Nanobody variants against the clostridial spore protein YabP

Target, YabP from Clostridia: MADEKKRSRHTVSMEERERIRMGGVLEVVSFDEEGVMLETECGLMMIKGTALHMGKLDLDAGEIMIEGLFDSITYSDGALSEKHSFLGKLFR

Starting nanobody (VHH): QLQLVESGGGLVQAGGSMRLSCAASGSIILSMMGWHRQAPGKQRELVAAWLGSIIAYDDSVKGRFTISRDNTKNTVYLQMNSLKVEDTAVYYCARKDIFDFEQTYWGQGTQVTVSS

Folding the sequences together gives this model.
């Protein structure tokens, strides 16, 4: 079954623990030199690191490249469909 | 130790306005900041929250309350307009870091009393 042309595939490629290229990124929710939160086609994605820097950002294409030293990548399920419910759930 | 200090509460007549402030110790850029309230005999309820590009309000306050922030002062605000007696409550500032979603930090609360 072929992929439909209107769906962005979420991809993550890491090089040398110093560069991440991603596809299927819908929004940059928060960005700091120590952390990034992204809304992706596959859920809310949190990246922890040091000296994080946005190297390329093309949200129309759903593409982002981040440079720095990466510590962890974590996904949080259930966040994308209802932002009010999501924020209320996080404060419990 | 993370600390949150609320200020700005008090007594106001219905229809009036009030602005609450919450000063945080340390950067709030990677934090979800929020305002909750608790009326006597009721459960604490979310009023407004802000995480990066995401802002949410309880339906009962939409159009009347506005959350805002000043990252240089690590401070979040709640502008409350067109206040009603039903808005009377203790208002709490809350903080949750995006890398520790199991821990919520709460301020001590500030009383808002709306008189008719």
């Amino acid at each position: 079954m072929a992929d439909e042309k209107k769906r962005s595939r979420h991809t993550v490629s890491m090089e040398e623990r110093e560069r991440i290229r991603m596809g299927g990124v819908l929004e940059v929710v928060s960005f700091d030199e120590e952390g990034v939160m992204l809304e992706t086609e596959c859920g809310l994605m949190m990246i922890k690191g040091t000296a994080l820097h946005m190297g390329k950002l093309d949200l129309d294409a759903g593409e982002i490249m981040i440079e720095g030293l990466f510590d962890s990548i974590t996904y949080s399920d259930g966040a994308l469909s209802e932002k009010h419910s999501f924020l209320g759930k996080l404060f419990r | 130790q993370l600390q949150l200090v609320e200020s700005g509460g008090g007594l106001v007549q219905a229809g009036g306005s009030m602005r609450l402030s919450c000063a945080a110790s340390g950067s709030i850029i990677l934090s979800m900041m929020g305002w909750h309230r608790q009326a006597p005999g009721k459960q604490r309820e979310l009023v407004a929250a802000w995480l990066g590009s995401i802002i949410a309000y309880d339906d009962s306050v939409k159009g009347r309350f506005t959350i805002s922030r000043d990252n240089t002062k690590n401070t979040v605000y709640l502008q409350m307009n067109s206040l009603k007696v039903e808005d009377t409550a203790v208002y709490y500032c809350a903080r949750k870091d995006i890398f520790d979603f199991e821990q919520t930090y709460w301020g001590q609360g500030t009383q808002v009393t709306v008189s008719s």

The site on YabP has two parts. One is a strand surface, where the polar Glu27, Ser30 and Asp32 lie alongside Val29, Gly35, Met37 and Met46. The other is a largely hydrophobic helical stretch bearing Phe86, Leu87, Gly88 and Leu90, with Phe91 just beyond it. The nanobody engages the site through its three CDRs and some framework residues. Numbering is sequential along each chain and follows no antibody scheme.

The structures and effects on binding given here are computed estimates, presumably sensible, and none has been measured. Each round compares a variant with the working design, meaning the best one so far.

Round 1. S53K is predicted to destabilize the complex. In CDR2, Ser53 hydrogen bonds to the target's Glu27 and pairs its backbone with that of the target's Val29. Lysine might seem a natural partner for the glutamate, but the variant cannot be placed reliably on YabP, so there are no new contacts to explain the result. Ser53 stays.

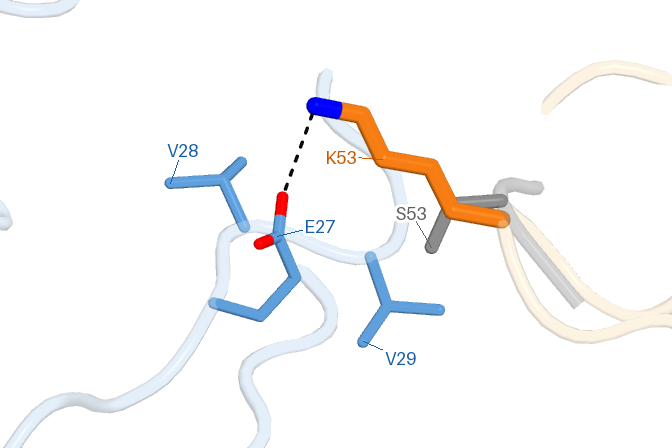
S53K beside target residues Glu27, Val28 and Val29, with the old side chain in gray, the new one in orange and the target's residues in blue. Dashes in these pictures mark polar contacts in a single prediction; the discussion ignores those that don't recur across predictions.

Round 2. G34H leaves predicted stability about the same. Gly34 in CDR1 only grazes the target's Phe91, whereas histidine rests against it. Meanwhile the binder's Ile54 loses the target's Lys83, and its Ala56 loses the target's His84. The gain and the losses may cancel, and the working design keeps glycine.

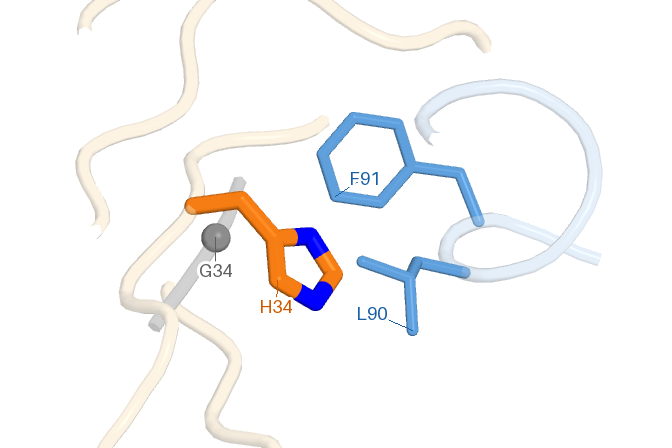
G34H with Leu90 and Phe91 of the target.

Round 3. M32V is favored by the calculation and is carried forward. Met32 in CDR1 lies against the target's Leu87, Leu90 and Phe91. Valine retains Leu90 and Phe91, while the binder's framework Leu46 loses touch with Phe91. The contacts alone do not explain the improvement. Possibly a compact, less flexible side chain settles against this hydrophobic patch at a lower cost than methionine.

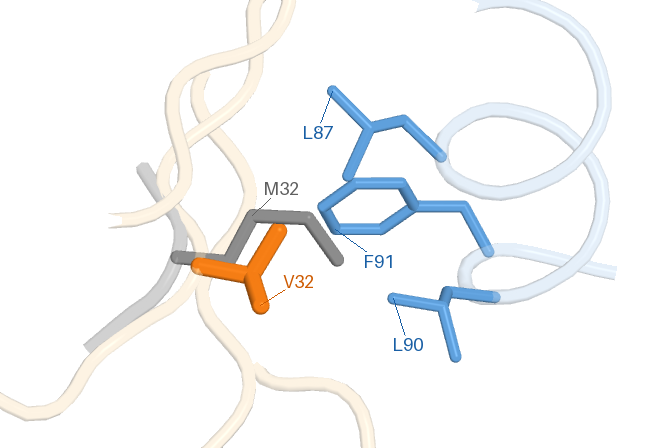
M32V and the target's Leu87, Leu90 and Phe91.

Round 4. The calculation disfavors I29L. Ile29 in CDR1 leans on the target's Asp32. Leucine gives up that contact and shows a backbone hydrogen bond to the target's Ser30, while the binder's neighboring Leu30 loses Ser30. Isoleucine and leucine are isomers, so the difference probably lies in where the side chain branches. Ile29 is retained.

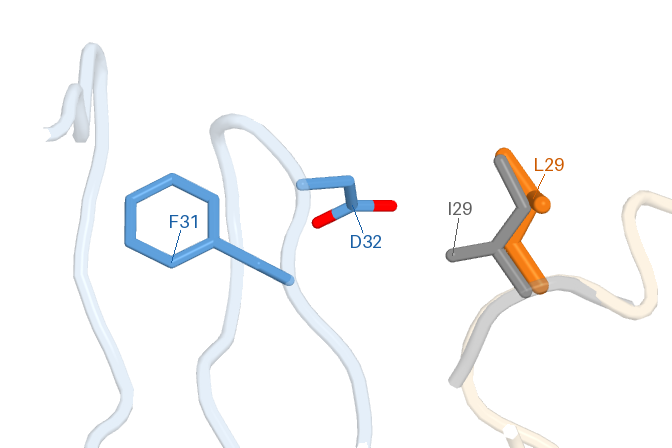
I29L next to Phe31 and Asp32 of the target.

Round 5. A56Y is predicted to stabilize the complex and joins the working design. Ala56 in CDR2 touches the target's His84, whereas tyrosine lies over Leu87 and Gly88 of the target helix. The binder's Leu46 also regains the target's Phe91. A glycine leaves an open patch on a helix surface, and a flat aromatic ring is plausibly well suited to covering it.

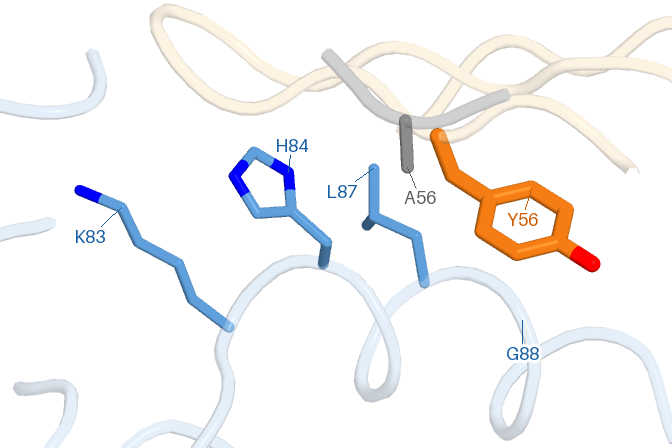
A56Y with target residues Lys83, His84, Leu87 and Gly88.

Round 6. F99Y is strongly disfavored by the calculation. Phe99 in CDR3 sits against Gly35, Met46, Ile47 and Lys48 on the target's strands, and the tyrosine variant yields no dependable bound arrangement. The only chemical difference is a hydroxyl, which suggests that this spot lacks either the room or a hydrogen-bond partner for it. Phe99 stays.

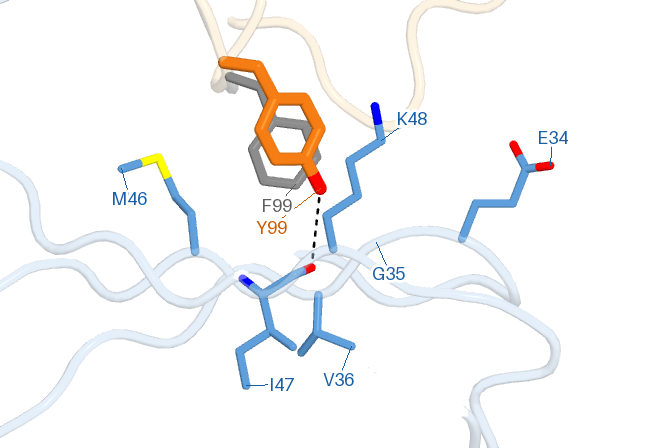
F99Y among the target's Gly35, Met46, Ile47 and Lys48.

Round 7. A large destabilization is predicted for F101Y, and it is dropped. Phe101 in CDR3 contacts the target's Phe86 and Leu90, but tyrosine keeps only Leu90. Elsewhere the binder's Ile54 picks up the target's His84, and its Leu30 loses the target's Ser30. One likely cost is bringing a hydroxyl into hydrophobic surroundings, where it gains no hydrogen bond to the target.

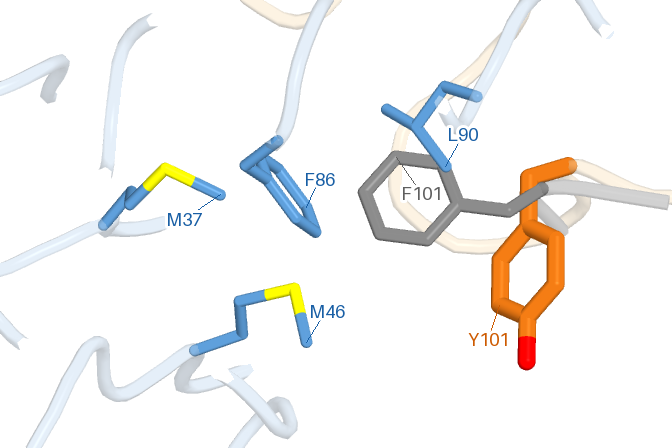
F101Y with Met37, Met46, Phe86 and Leu90 of the target.

Round 8. S53D is disfavored by the calculation. Serine's hydrogen bonds to the target's Glu27 and Val29 disappear, and aspartate puts a negative charge close to Glu27. The binder's Val32, Ile54 and Tyr56 lose the target's Leu87, Val29 and Gly88 respectively, although its Ile98 gains the target's Met46. Repulsion may contribute, but lysine also fares worse here, so the broader inference is that the position suits a small, neutral hydrogen-bonding residue. Serine remains.

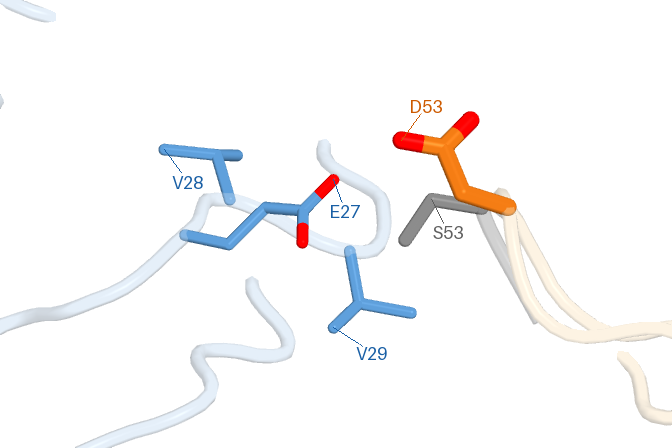
S53D alongside the target's Glu27, Val28 and Val29.

Round 9. Y56L is predicted to destabilize the complex. Where tyrosine covers the target's Leu87 and Gly88, leucine meets His84 and Leu87, and the binder's Leu46 loses Gly88 as well. Neither alanine nor leucine at this position reaches Gly88, which supports the idea that the ring's coverage of the helix matters. Tyr56 is kept.

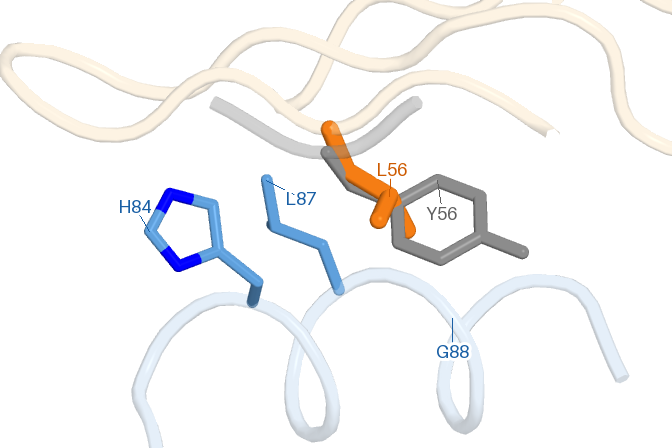
Y56L with His84, Leu87 and Gly88 of the target.

Round 10. The calculation disfavors L30V, so leucine stays. Leu30 in CDR1 lies along the target's Ser30, Asp32 and Gly35. Valine keeps all of these and adds the target's Phe31, so the contacts do not account for the result. Valine branches at the beta carbon, right beside the backbone, which could strain this part of the loop.

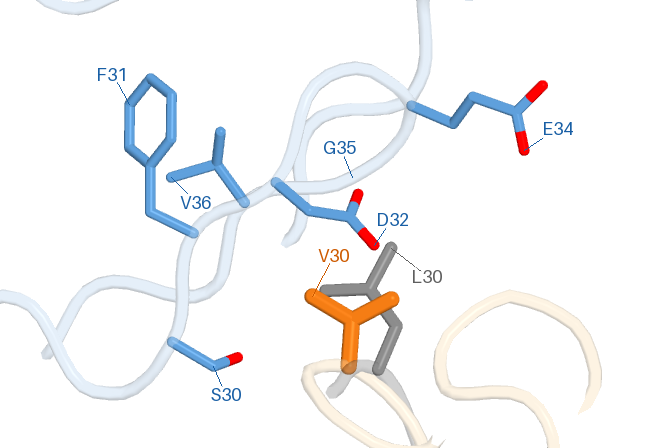
L30V and target residues Ser30, Phe31, Asp32 and Gly35.

Round 11. K96T is predicted to destabilize the complex severely. Lys96 in CDR3 runs alongside the target's Leu90 and Phe91 and hydrogen bonds to the Leu90 backbone. Threonine merely brushes Leu90, and a new contact between the binder's Ile98 and the target's Met46 does not make up for it. Lysine's long hydrocarbon stem and polar tip probably provide a reach that threonine lacks. Lys96 is retained.

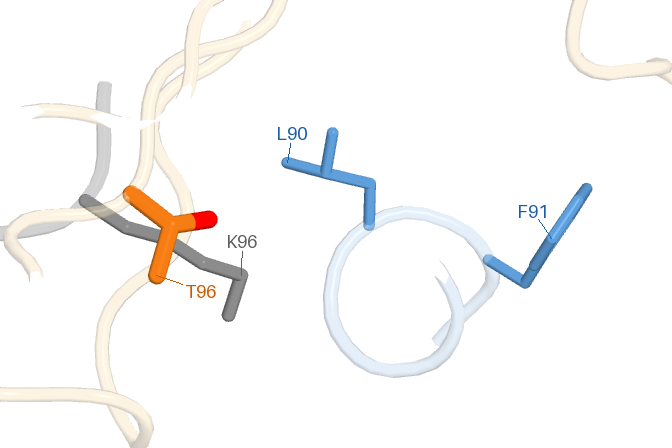
K96T beside the target's Leu90 and Phe91.

Round 12. A49V is disfavored by the calculation. Ala49 in CDR2 contacts the target's Leu87, and valine extends to Phe91 too. However, the binder's Val32 loses Leu87 and its Leu30 loses the target's Ser30. The extra bulk may crowd an already occupied region and displace other residues. The working design keeps alanine.

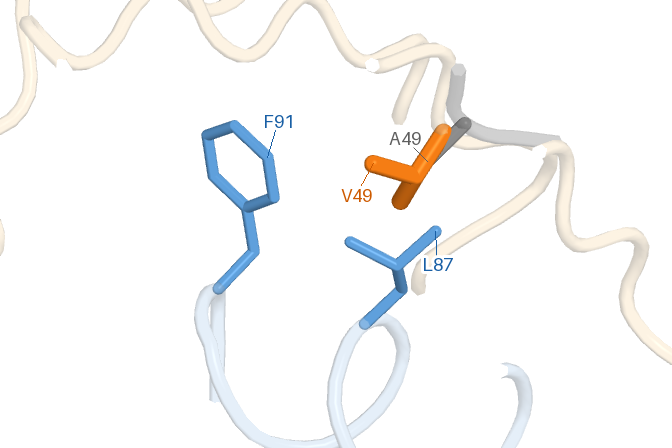
A49V with Leu87 and Phe91 of the target.

Round 13. L30N makes essentially no difference to predicted stability. Leucine rests on the target's Ser30, Asp32 and Gly35. Asparagine stays against Gly35 and hydrogen bonds to Ser30, Asp32 and the Gly35 backbone, while the binder's Ile29 loses its backbone bond to Ser30. Polar groups must shed water to pair at an interface, which may be why the new bonds bring no net gain. Leu30 remains.

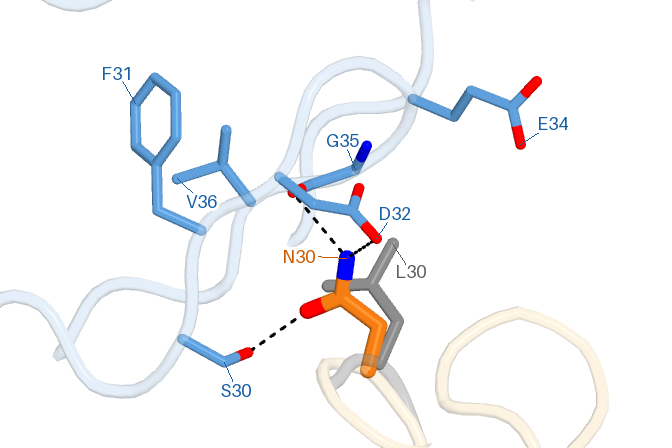
L30N near the target's Ser30, Asp32 and Gly35.

Round 14. F101I is predicted to stabilize the complex and enters the working design. Isoleucine keeps phenylalanine's contact with the target's Leu90 and gives up Phe86, while the binder's Ile98 gains the target's Met46. A smaller hydrophobic residue may let CDR3 settle more comfortably. Since tyrosine also loses Phe86, that loss alone is unlikely to explain round 7.

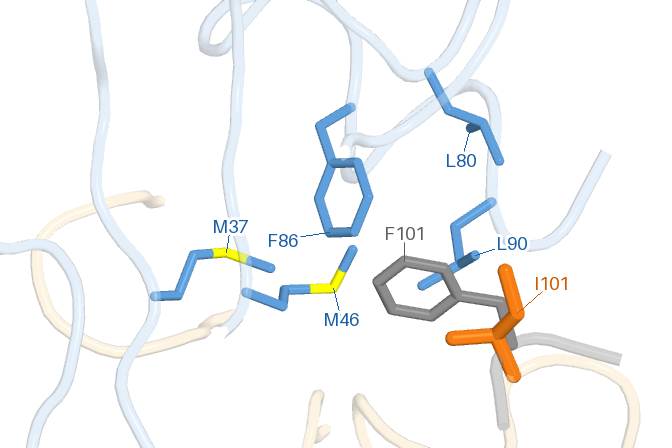
F101I with target residues Met37, Met46, Leu80, Phe86 and Leu90.

Round 15. The calculation disfavors L51A. Leu51 in CDR2 presses against the target's Val29 and Met37, whereas alanine makes only glancing contact with Val29 and Leu87. The binder's Ala49 gains the target's Phe91, but its Val32 loses Leu87. Shortening the side chain probably leaves hydrophobic strand surface poorly covered. Leu51 stays.

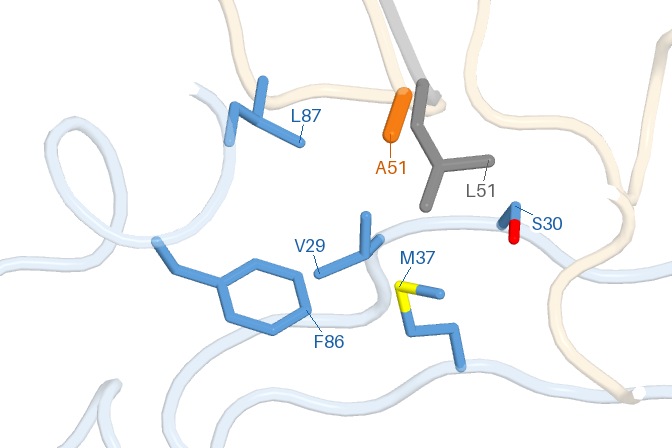
L51A and the target's Val29, Met37 and Leu87.

Round 16. L30T is predicted to destabilize the complex greatly and is not adopted. In the current working design, Leu30 touches the target's Asp32, Glu34 and Gly35. Threonine engages only Asp32, to which it hydrogen bonds, and the binder's Ile29 loses its hold on the target's Ser30 and Asp32. The binder's Ala49 and Leu51 gain the target's Phe91 and Leu87 respectively, without compensating. Together with valine's result and asparagine's neutrality, this points to beta branching as more troublesome here than polarity.

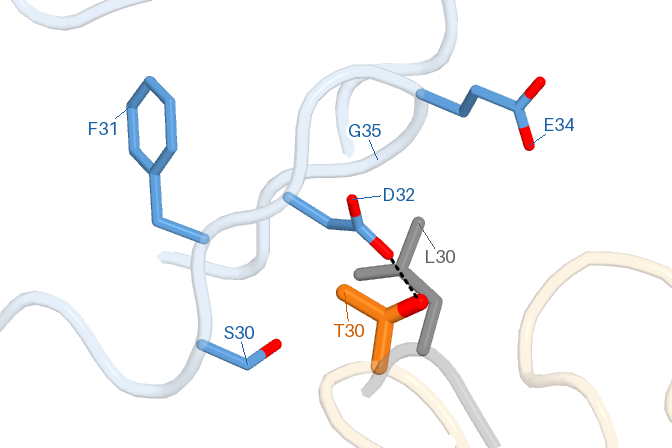
L30T with Ser30, Asp32, Glu34 and Gly35 of the target.

Round 17. I29L, now tried with Tyr56 and Ile101 present, is strongly disfavored by the calculation. Both residues make the backbone hydrogen bond to the target's Ser30, but leucine again loses Asp32. The binder's Tyr56 also loses the target's Gly88, although its Lys96 regains the bond to the target's Leu90 backbone. Losing Asp32 in both backgrounds suggests that isoleucine's shape fits this spot better, and Ile29 is kept.

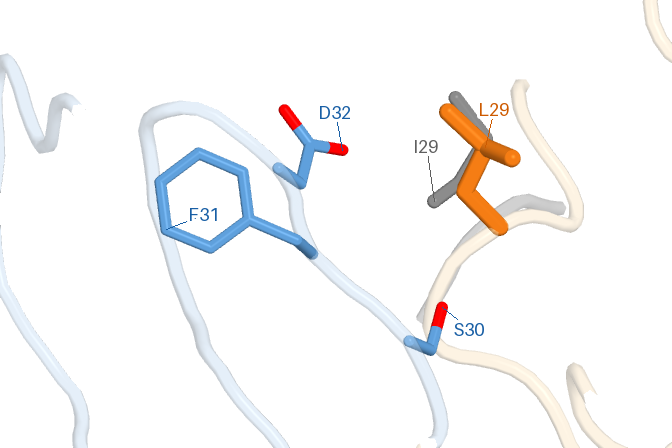
I29L beside target residues Ser30, Phe31 and Asp32.

Round 18. The calculation heavily disfavors I101T. Threonine contacts the target's Leu90 just as isoleucine does, and the binder's Ala49 and Leu51 even gain the target's Phe91 and Leu87, so the contacts leave the drop unexplained. Threonine and tyrosine differ greatly in size yet both carry a hydroxyl, which suggests that this position tolerates polarity poorly. Ile101 stays.

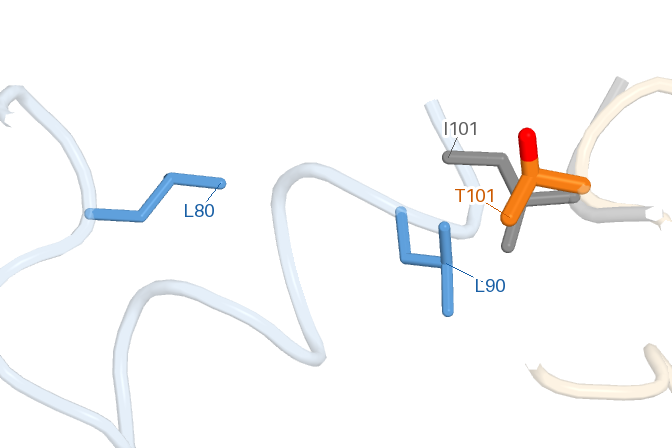
I101T with the target's Leu80 and Leu90.

Round 19. F99N is predicted to destabilize the complex sharply and is set aside. Phenylalanine covers the target's Gly35, Met46, Ile47 and Lys48, while the placement of the asparagine variant is too uncertain to assign contacts. A small amide presumably cannot replace the ring's broad nonpolar surface. With round 6, this suggests a need for a bulky side chain free of polar groups.

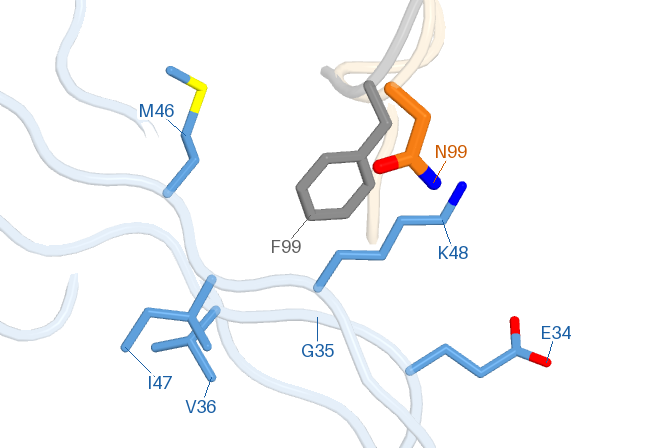
F99N, with the variant overlaid on the earlier design's pose, near the target's Gly35, Met46, Ile47 and Lys48.

The best design of the series is M32V+A56Y+F101I. The calculation favors it over the start by a wide margin, and its interface is predicted with moderate confidence.

Final nanobody: QLQLVESGGGLVQAGGSMRLSCAASGSIILSVMGWHRQAPGKQRELVAAWLGSIIYYDDSVKGRFTISRDNTKNTVYLQMNSLKVEDTAVYYCARKDIFDIEQTYWGQGTQVTVSS

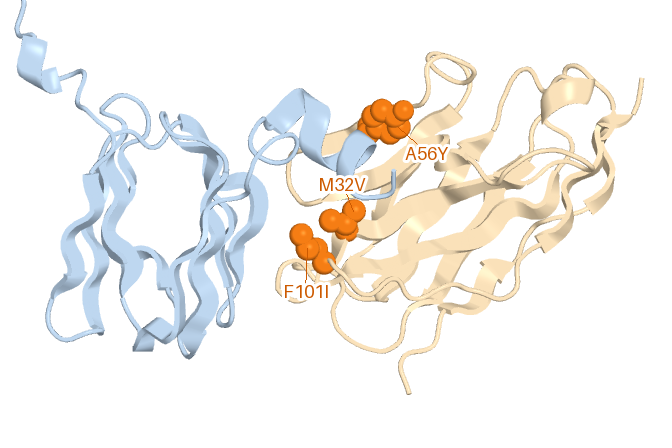
The whole final complex, with YabP in pale blue, the nanobody in pale orange and the side chains changed by M32V+A56Y+F101I as orange spheres.

Against the helical stretch of YabP, the predictions favor closely fitted, mostly nonpolar coverage from Leu87 to Phe91. On the binder, that means a compact valine at 32, a small alanine at 49, a tyrosine at 56 that spans the target's Leu87 and Gly88, a long lysine at 96 and a hydrophobic residue at 101, where isoleucine ranks above phenylalanine.

Against the strands, they favor phenylalanine at binder position 99, leucine at 51 over the target's Val29 and Met37, and a neutral serine at 53 to hydrogen bond with the target's Glu27. In CDR1, branching appears to matter: position 29 prefers isoleucine to leucine, while position 30 accepts leucine or asparagine.

The binder changes to avoid, according to the predictions, are polar groups at 99 or 101, either charge at 53, beta-branched residues at 30, added bulk at 49 and shorter side chains at 51, 56 or 96.